# Mutations in a nanobody designed against a Sphingomonas hemerythrin-like protein

The target was a hemerythrin-like domain-containing protein from Sphingomonas, possibly represented here by a single domain. Its site was a mostly helical surface with an adjoining loop.

Target sequence: MLTELRDHHAALTRLLDAHRNLCDATPIDYQALRHVRWQVAHVSRKRLAFLADTIFPFAEAHGHVKAAAGLLALRDDAPIYGQILSAFIARWSMEAVAADTIGYASASLAYRRDVDKRLFAEERHLRLLLTEVEWLSAGVFPLSADRMAAAATAF

Starting nanobody: EVQLVESGGGLVKPGGSLRLSCAASGFTFSNYDMAWFRQAPGKEREFVSAITDDGITFYADSVKGRFTISRDNAKNSLYLQMNSLRAEDTAVYYCAALRSYRRSGPPSRIIVWGQGTLVTVSS

Backbone model:
Amino acid sequence: MLTELRDHHAALTRLLDAHRNLCDATPIDYQALRHVRWQVAHVSRKRLAFLADTIFPFAEAHGHVKAAAGLLALRDDAPIYGQILSAFIARWSMEAVAADTIGYASASLAYRRDVDKRLFAEERHLRLLLTEVEWLSAGVFPLSADRMAAAATAF
Amino acid sequence: EVQLVESGGGLVKPGGSLRLSCAASGFTFSNYDMAWFRQAPGKEREFVSAITDDGITFYADSVKGRFTISRDNAKNSLYLQMNSLRAEDTAVYYCAALRSYRRSGPPSRIIVWGQGTLVTVSS
């Protein structure tokens, strides 16, 4: 769960870094830029699906746990983030990009800042929920049995 | 050798206060989330309080407002300040450590447990 979320974040971050480098190039390689834009959109939709299919159901199943509130708030905002991605793509056709490359670069930096904030929140809140769930479940085994088993295997 | 050693348990009257300590050794303390658990005779071990490696705290509802968890990374020590003690707080208190999910690498699912310290709240 956390490892898979981090893999989604790394894939998106790598593509956004590549996209920024293409926007800063002189001259701009519009074919490479179009390809990276498609890859960013594809990876973003995969991450949003993973959140909806795995992360948010996990938070809902633990809705009684205090640390679940952050993920449930992110779930409530998730339709807005899908709309932001779709609106950004619709506003910025490749023709629109070529007509206003400075405006596109500025808009893409603002988009990147919103994405980075969202990615940070996703990892932080999943990490806190996983931590609290592990502590709450830790009362299943007697301490002396756990201590004796650990000592026996440590040597 | 990884060790957690609790101290500061004892006999106290209802309404009294007690401060528990847990000394950690054999691992990088600042990379670990820390917790207190307790177990009364004939009952399951229950969560009391936790603190993350970066200072975020959690409390069981039964102790919220009366107990305060803290840590001192320079001293490799965890603390539990227990105020307004009640008879139902009587238990063996355990220190526990779990490697933080904030750190890279495989998360340890193995909780490191201390030996426990007895707290008795009685008239």
């Amino acid at each position: 769960m956390l490892t898979e979320l981090r893999d989604h974040h790394a894939a998106l971050t790598r593509l956004l870094d590549a996209h920024r480098n293409l926007c800063d190039a002189t001259p701009i390689d519009y074919q490479a830029l179009r390809h990276v834009r498609w890859q960013v959109a594809h990876v973003s939709r995969k991450r949003l699906a993973f959140l909806a299919d795995t992360i948010f159901p996990f938070a809902e199943a633990h809705g009684h746990v205090k640390a679940a509130a952050g993920l449930l708030a992110l779930r409530d905002d998730a339709p807005i983030y899908g709309q932001i991605l779709s609106a950004f793509i619709a506003r910025w056709s490749m023709e629109a990009v070529a007509a206003d490359t400075i405006g596109y670069a500025s808009a893409s930096l603002a988009y990147r800042r919103d994405v980075d904030k969202r990615l940070f929140a996703e990892e932080r809140h999943l990490r806190l929920l996983l931590t609290e769930v592990e502590w709450l479940s830790a009362g299943v085994f007697p301490l002396s049995a756990d201590r004796m088993a650990a000592a026996a295997t440590a040597f | 050798e990884v060790q957690l050693v609790e101290s500061g348990g004892g006999l106290v009257k209802p309404g009294g206060s007690l401060r528990l300590s847990c000394a950690a050794s054999g691992f990088t303390f600042s990379n670990y989330d820390m917790a207190w658990f307790r177990q009364a005779p004939g009952k399951e071990r229950e969560f009391v309080s936790a603190i993350t490696d970066d200072g975020i705290t959690f409390y069981a509802d039964s102790v919220k407002g009366r107990f305060t968890i803290s840590r001192d990374n320079a001293k490799n020590s965890l603390y539990l300040q227990m105020n307004s003690l009640r008879a139902e707080d009587t238990a063996v208190y355990y220190c526990a450590a779990l490697r933080s999910y904030r750190r890279s690498g495989p998360p340890s699912r193995i909780i490191v447990w201390g030996q426990g310290t007895l707290v008795t709240v009685s008239s």

All structures and changes in binding came from computation, not experiment. Each mutant was compared with its parent, the best design up to that point. Numbering ran sequentially along each chain, without an antibody scheme, and residues belong to the nanobody unless assigned to the target.

## Arg98

Arginine in place of Leu98, in CDR3, gave a large predicted gain in binding. Leucine had rested against target Glu134 and Trp135. Arginine kept both contacts and added a salt bridge to the glutamate, which suggested that its long chain preserved the packing while its charged tip supplied the benefit. Although Ile111 lost contact with target Ala138, this mutant became the parent.

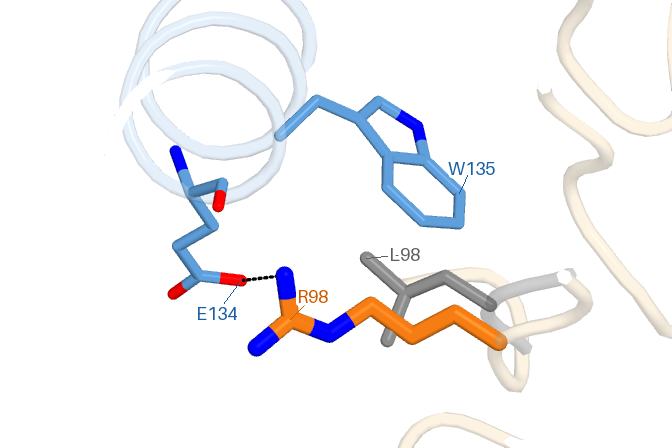
Arginine (orange) in place of Leu98 (gray), with target Glu134 and Trp135 (blue). In every panel, a dashed line is a polar contact in that particular model; the description keeps to bonds found in a majority of the models.

## Leu33, Gln56 and Trp101

Leucine in place of Asp33, glutamine in place of Ile56 and tryptophan in place of Tyr101 caused a large predicted loss. In the parent, Asp33 in CDR1 grazed target Thr131 and Trp135, Ile56 in CDR2 met target Leu128, and Tyr101 in CDR3 hydrogen-bonded to target Glu134. The mutant could not be placed reliably on the target, leaving the cause unresolved.

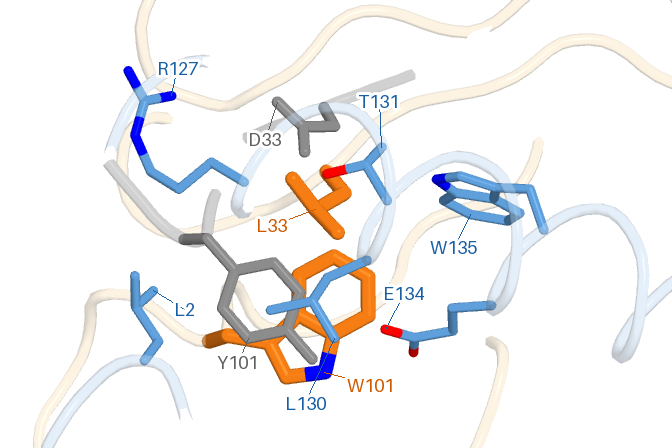
Tryptophan in place of Tyr101 and leucine in place of Asp33, with target Arg127, Glu134 and Trp135.

## Ala98 and Arg101

With alanine in place of Arg98 and arginine in place of Tyr101, a loss was predicted. Alanine still touched target Trp135 but no longer reached target Glu134, which paired with Arg101 instead. Relocating the salt bridge apparently did not compensate, perhaps because Asp54 also lost a bridge to target Arg127 and Ile111 left target Trp135.

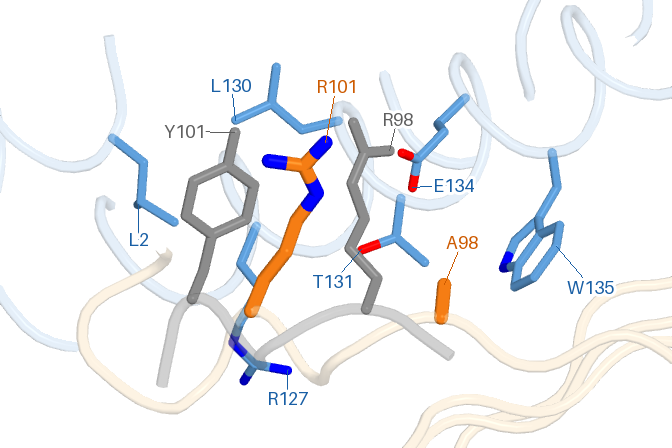
Arginine in place of Tyr101 and alanine in place of Arg98, with target Arg127, Glu134 and Trp135.

## Leu101 and Asn108

Leucine in place of Tyr101 and asparagine in place of Ser108 produced a predicted gain, and both were kept. Leucine gave up the hydrogen bond to target Glu134 but retained the packing against target Leu2, Arg127 and Leu130 and the backbone hydrogen bond to target Arg6. An aliphatic side chain thus seemed sufficient for this patch. Position 108 in CDR3 made no lasting target contact in either form, although its contribution could not be excluded.

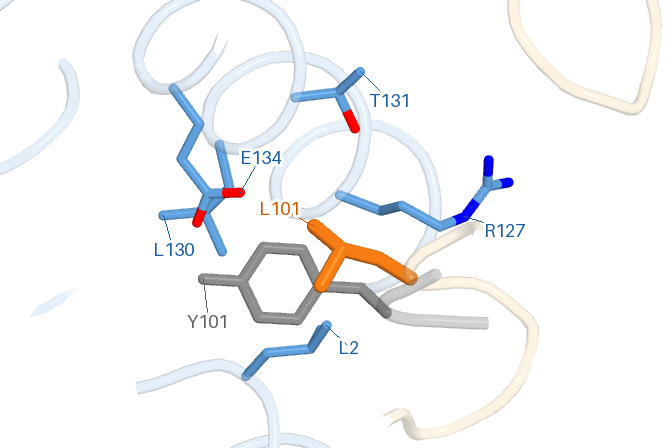
Leucine in place of Tyr101, with target Leu2, Arg127, Leu130 and Glu134.

## Glu33, Arg54 and Tyr101

The mutant with glutamate in place of Asp33, arginine in place of Asp54 and tyrosine in place of Leu101 showed a large predicted loss and had no dependable bound model. In the parent, Asp54 in CDR2 formed a salt bridge with target Arg124, so reversing its charge may have introduced repulsion. Tyrosine had been accommodated at position 101 earlier and seemed a less likely cause.

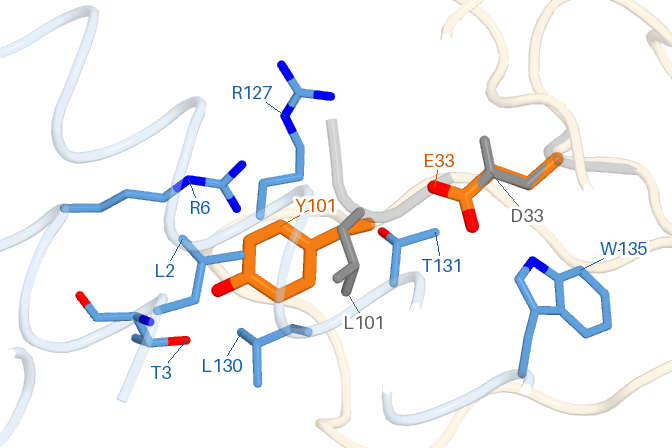
Tyrosine in place of Leu101 and glutamate in place of Asp33, overlaid on the parent's pose, with target Leu2, Arg127 and Trp135.

## Leu31, Val56 and Tyr103

A predicted gain followed from leucine in place of Asn31, valine in place of Ile56 and tyrosine in place of Arg103. The smaller valine stayed against target Leu128 but lacked isoleucine's contact with target Arg124. Positions 31 in CDR1 and 103 in CDR3 had no persistent target partner before or after. The contacts did not explain the gain, and all three mutations were carried forward.

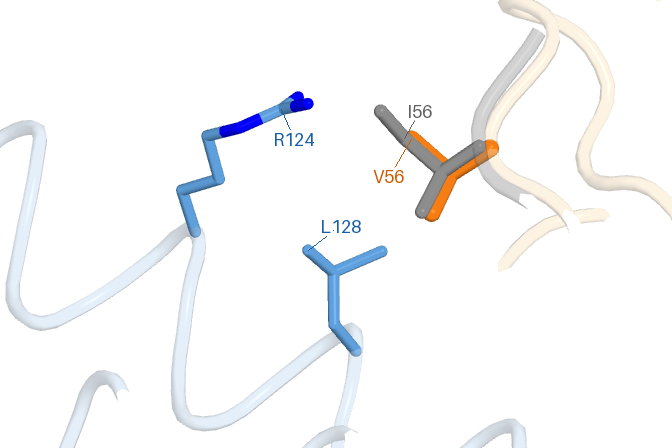
Valine in place of Ile56, with target Arg124 and Leu128.

## Pro56, Lys97 and Val111

Proline in place of Val56, lysine in place of Ala97 and valine in place of Ile111 led to a large predicted loss. Proline still met target Leu128, and lysine, like alanine, only brushed target Trp135. However, CDR3 positions 96 and 111 both lost their packing against that tryptophan. Looser enclosure of its ring may have outweighed a new salt bridge between Asp54 and target Arg127.

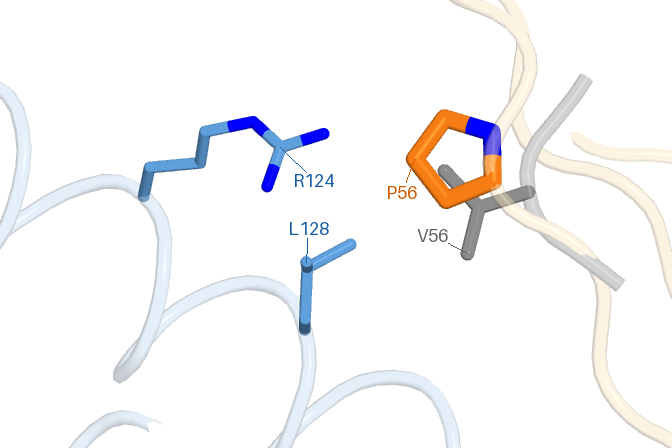
Proline in place of Val56, with target Arg124 and Leu128.

## Tyr33, Ile52 and Ile101

Tyrosine in place of Asp33, isoleucine in place of Thr52 and isoleucine in place of Leu101 resulted in a large predicted loss. The parent's Asp33 lay against target Trp135, while Thr52 in CDR2 lightly touched target Leu128 and Thr131. Added bulk there, or altered branching at position 101, might have spoiled the fit, but the modelled complex was too uncertain to tell.

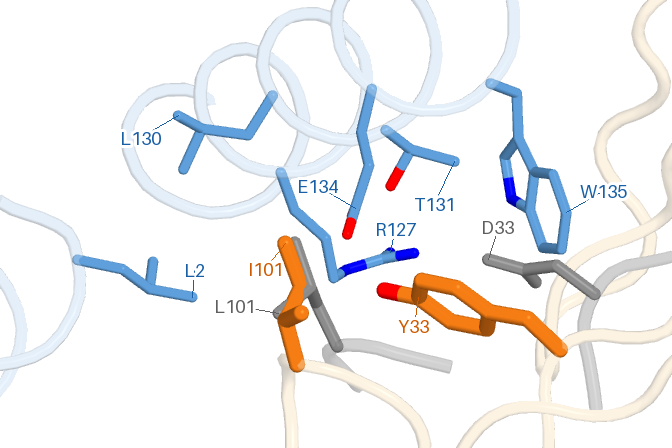
Isoleucine in place of Leu101 and tyrosine in place of Asp33, with target Leu2, Leu130, Thr131 and Trp135.

## Glu99 and Pro110

Glutamate in place of Arg99 and proline in place of Ile110 yielded a predicted gain and defined the new parent. Neither CDR3 position engaged the target consistently, before or after mutation. Proline may have stiffened the loop, or the charge reversal may have acted at a distance, but direct contacts offered no explanation.

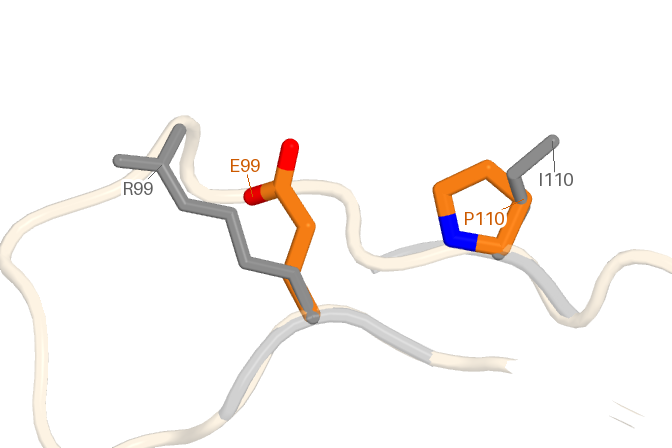
Proline in place of Ile110 and glutamate in place of Arg99, with the earlier nanobody overlaid on the new pose and no target residue near enough to draw.

## Trp54, Leu102 and Tyr109

For tryptophan in place of Asp54, leucine in place of Arg102 and tyrosine in place of Arg109, the predicted loss was large. No trustworthy pose emerged. The mutations removed the charges behind two of the parent's salt bridges, Asp54 to target Arg124 and Arg109 to target Glu134. This plausibly cost more than was saved by removing the like charge of Arg102 beside target Arg127.

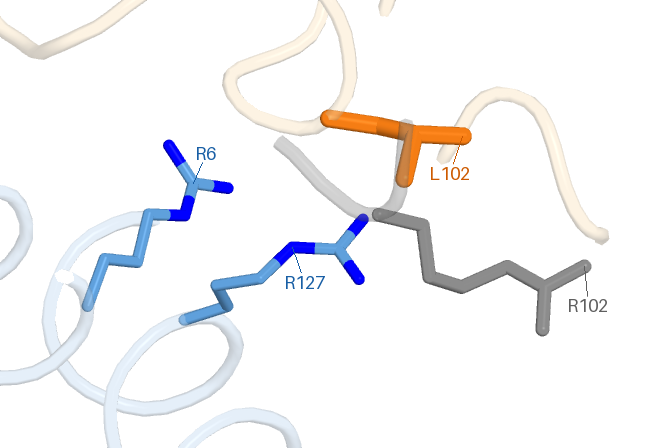
Leucine in place of Arg102, with target Arg6 and Arg127.

## Phe52 and Asn58

Phenylalanine in place of Thr52 and asparagine in place of Phe58, both in CDR2, brought a large predicted loss. Phe52 packed more fully against target Leu128 and Thr131, Asn58 exchanged packing for a hydrogen bond with target Glu132, and framework Trp113 gained contact with target Ala138. These additions may have been worth less than the aromatic surface of Phe58 and the contact between Ala50 and target Trp135, which also disappeared.

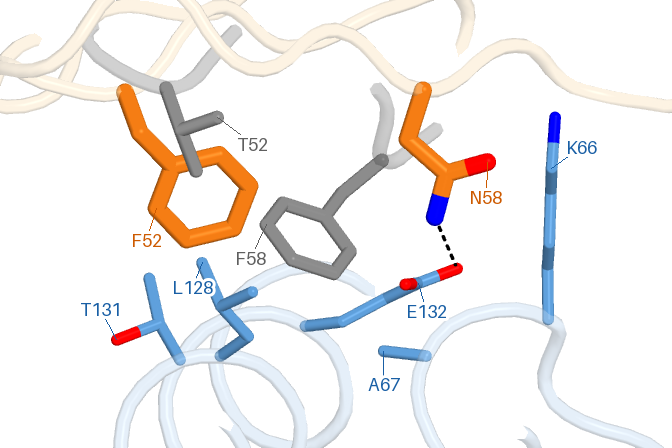
Asparagine in place of Phe58 and phenylalanine in place of Thr52, with target Leu128, Thr131 and Glu132.

## Ala98 and Tyr102

When alanine in place of Arg98 was combined with tyrosine in place of Arg102, a large loss was predicted. Tyrosine maintained contact with target Arg127 without the like charge. Alanine kept only the contact with target Trp135, so the missing salt bridge and packing with target Glu134 were the likelier cause.

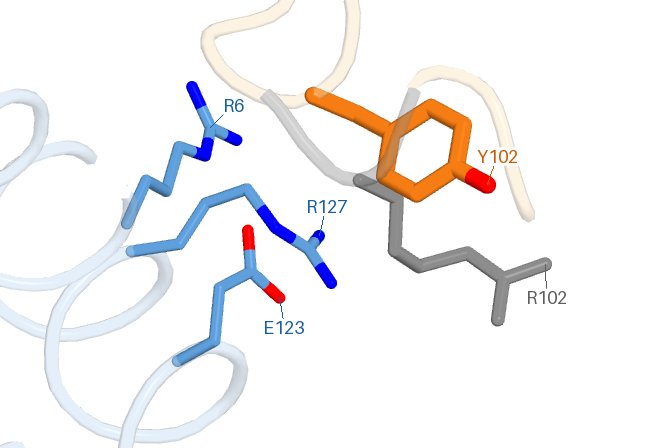
Tyrosine in place of Arg102, with target Arg6, Glu123 and Arg127.

## Gln52 and Asp102

Glutamine in place of Thr52 and aspartate in place of Arg102 gave a large predicted loss. Aspartate could in principle have attracted target Arg127, but no reliable binding arrangement was found. Its short side chain may have forfeited arginine's packing, or glutamine may have fitted poorly beside target Leu128 and Thr131.

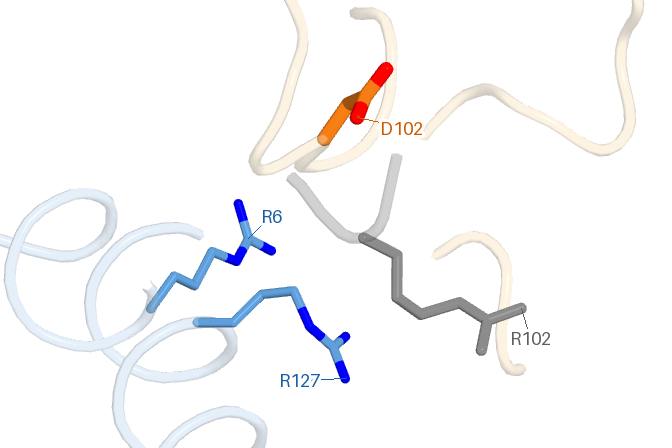
Aspartate in place of Arg102, overlaid on the parent's pose, with target Arg6 and Arg127.

## Val54 and Lys98

The mutant carrying valine in place of Asp54 and lysine in place of Arg98 showed a predicted loss. Valine lost the salt bridge to target Arg124 and found no other stable partner. Lysine still bridged to target Glu134 and touched target Trp135, but lacked arginine's packing against the glutamate. Either difference could have been responsible.

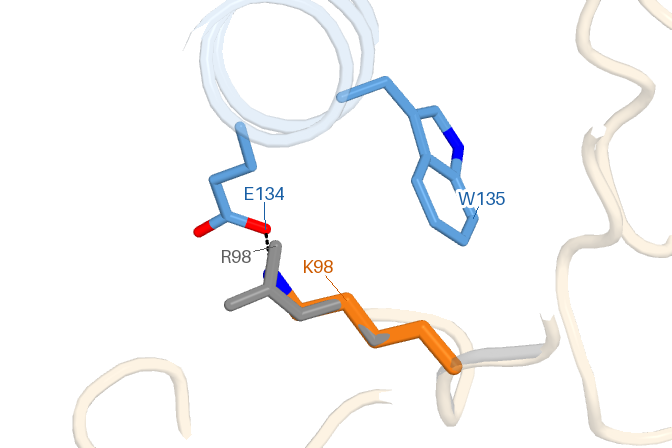
Lysine in place of Arg98, with the parent overlaid on the mutant's pose beside target Glu134 and Trp135.

## Arg101 and Ser102

Arginine in place of Leu101 and serine in place of Arg102 produced a predicted loss. Arg101 retained leucine's contacts and added a salt bridge to target Glu134, while serine replaced like-charge packing against target Arg127 with a hydrogen bond. Asp54 also gained a bridge to target Arg127, and Trp113 reached target Leu143. These seemingly favorable contacts did not account for the result.

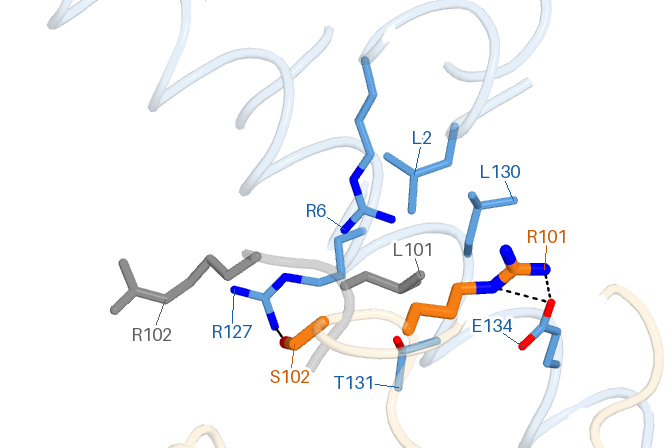
Arginine in place of Leu101 and serine in place of Arg102, with target Arg6, Arg127 and Glu134.

## Glu56, Tyr57 and Val96

With glutamate in place of Val56, tyrosine in place of Thr57 and valine in place of Ala96, the prediction was a loss. Glu56 stayed against target Leu128 and gained a salt bridge to target Arg124, and Tyr57 preserved a backbone hydrogen bond to target Lys66. Val96 still touched target Trp135, but Ile111 no longer did, and Arg98 lost its packing against target Glu134. The larger valine may have displaced these neighbors.

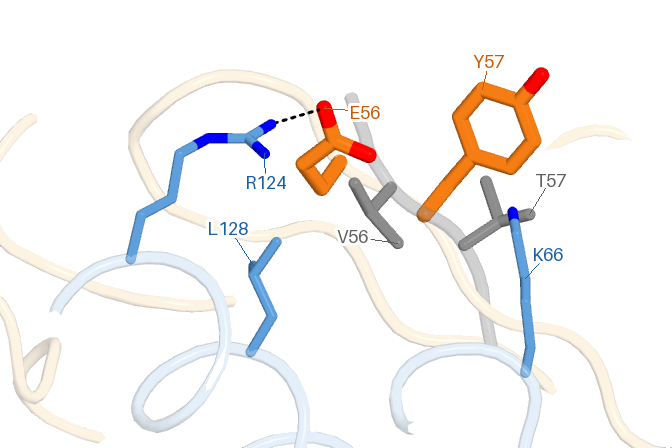
Glutamate in place of Val56 and tyrosine in place of Thr57, with target Lys66, Arg124 and Leu128.

## The final design and the target's preferences

The best design was the mutant that introduced Glu99 and Pro110, having inherited Leu31, Val56, Arg98, Leu101, Tyr103 and Asn108. It showed a large predicted gain over the start and a confidently modelled interface.

Final nanobody: EVQLVESGGGLVKPGGSLRLSCAASGFTFSLYDMAWFRQAPGKEREFVSAITDDGVTFYADSVKGRFTISRDNAKNSLYLQMNSLRAEDTAVYYCAARESLRYSGPPNRPIVWGQGTLVTVSS

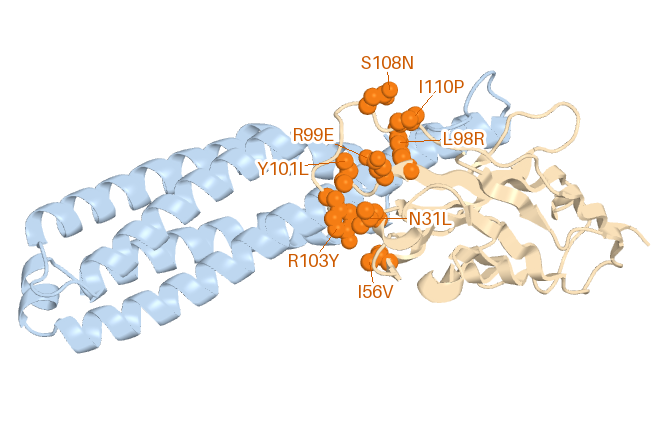
The final complex, with the target pale blue, the nanobody pale orange and side chains differing from the start as orange spheres.

The predictions favored a snug, mostly nonpolar enclosure of target Trp135, formed by framework Phe37 and Phe47, alanines 35, 50 and 96, Asp33 and Ile111. Arg98, the only mutation tested alone, joined that enclosure while pairing with target Glu134. Around it, the favored design placed aliphatic Val56 on target Leu128, Leu101 on target Leu2, Arg127 and Leu130, and aromatic Phe58 on target Glu132. Salt bridges tied Asp54 to target Arg124 and Arg109 to target Glu134.

The predictions disfavored mutants that removed these charges, enlarged positions 33 or 52, or loosened the packing around target Trp135. Every mutant replacing Arg102 also fared worse, despite that residue's like-charged neighbor, although all these cautions rested on combined mutations. Overall, preserving the packing and existing salt bridges was favored over trading them for new polar contacts.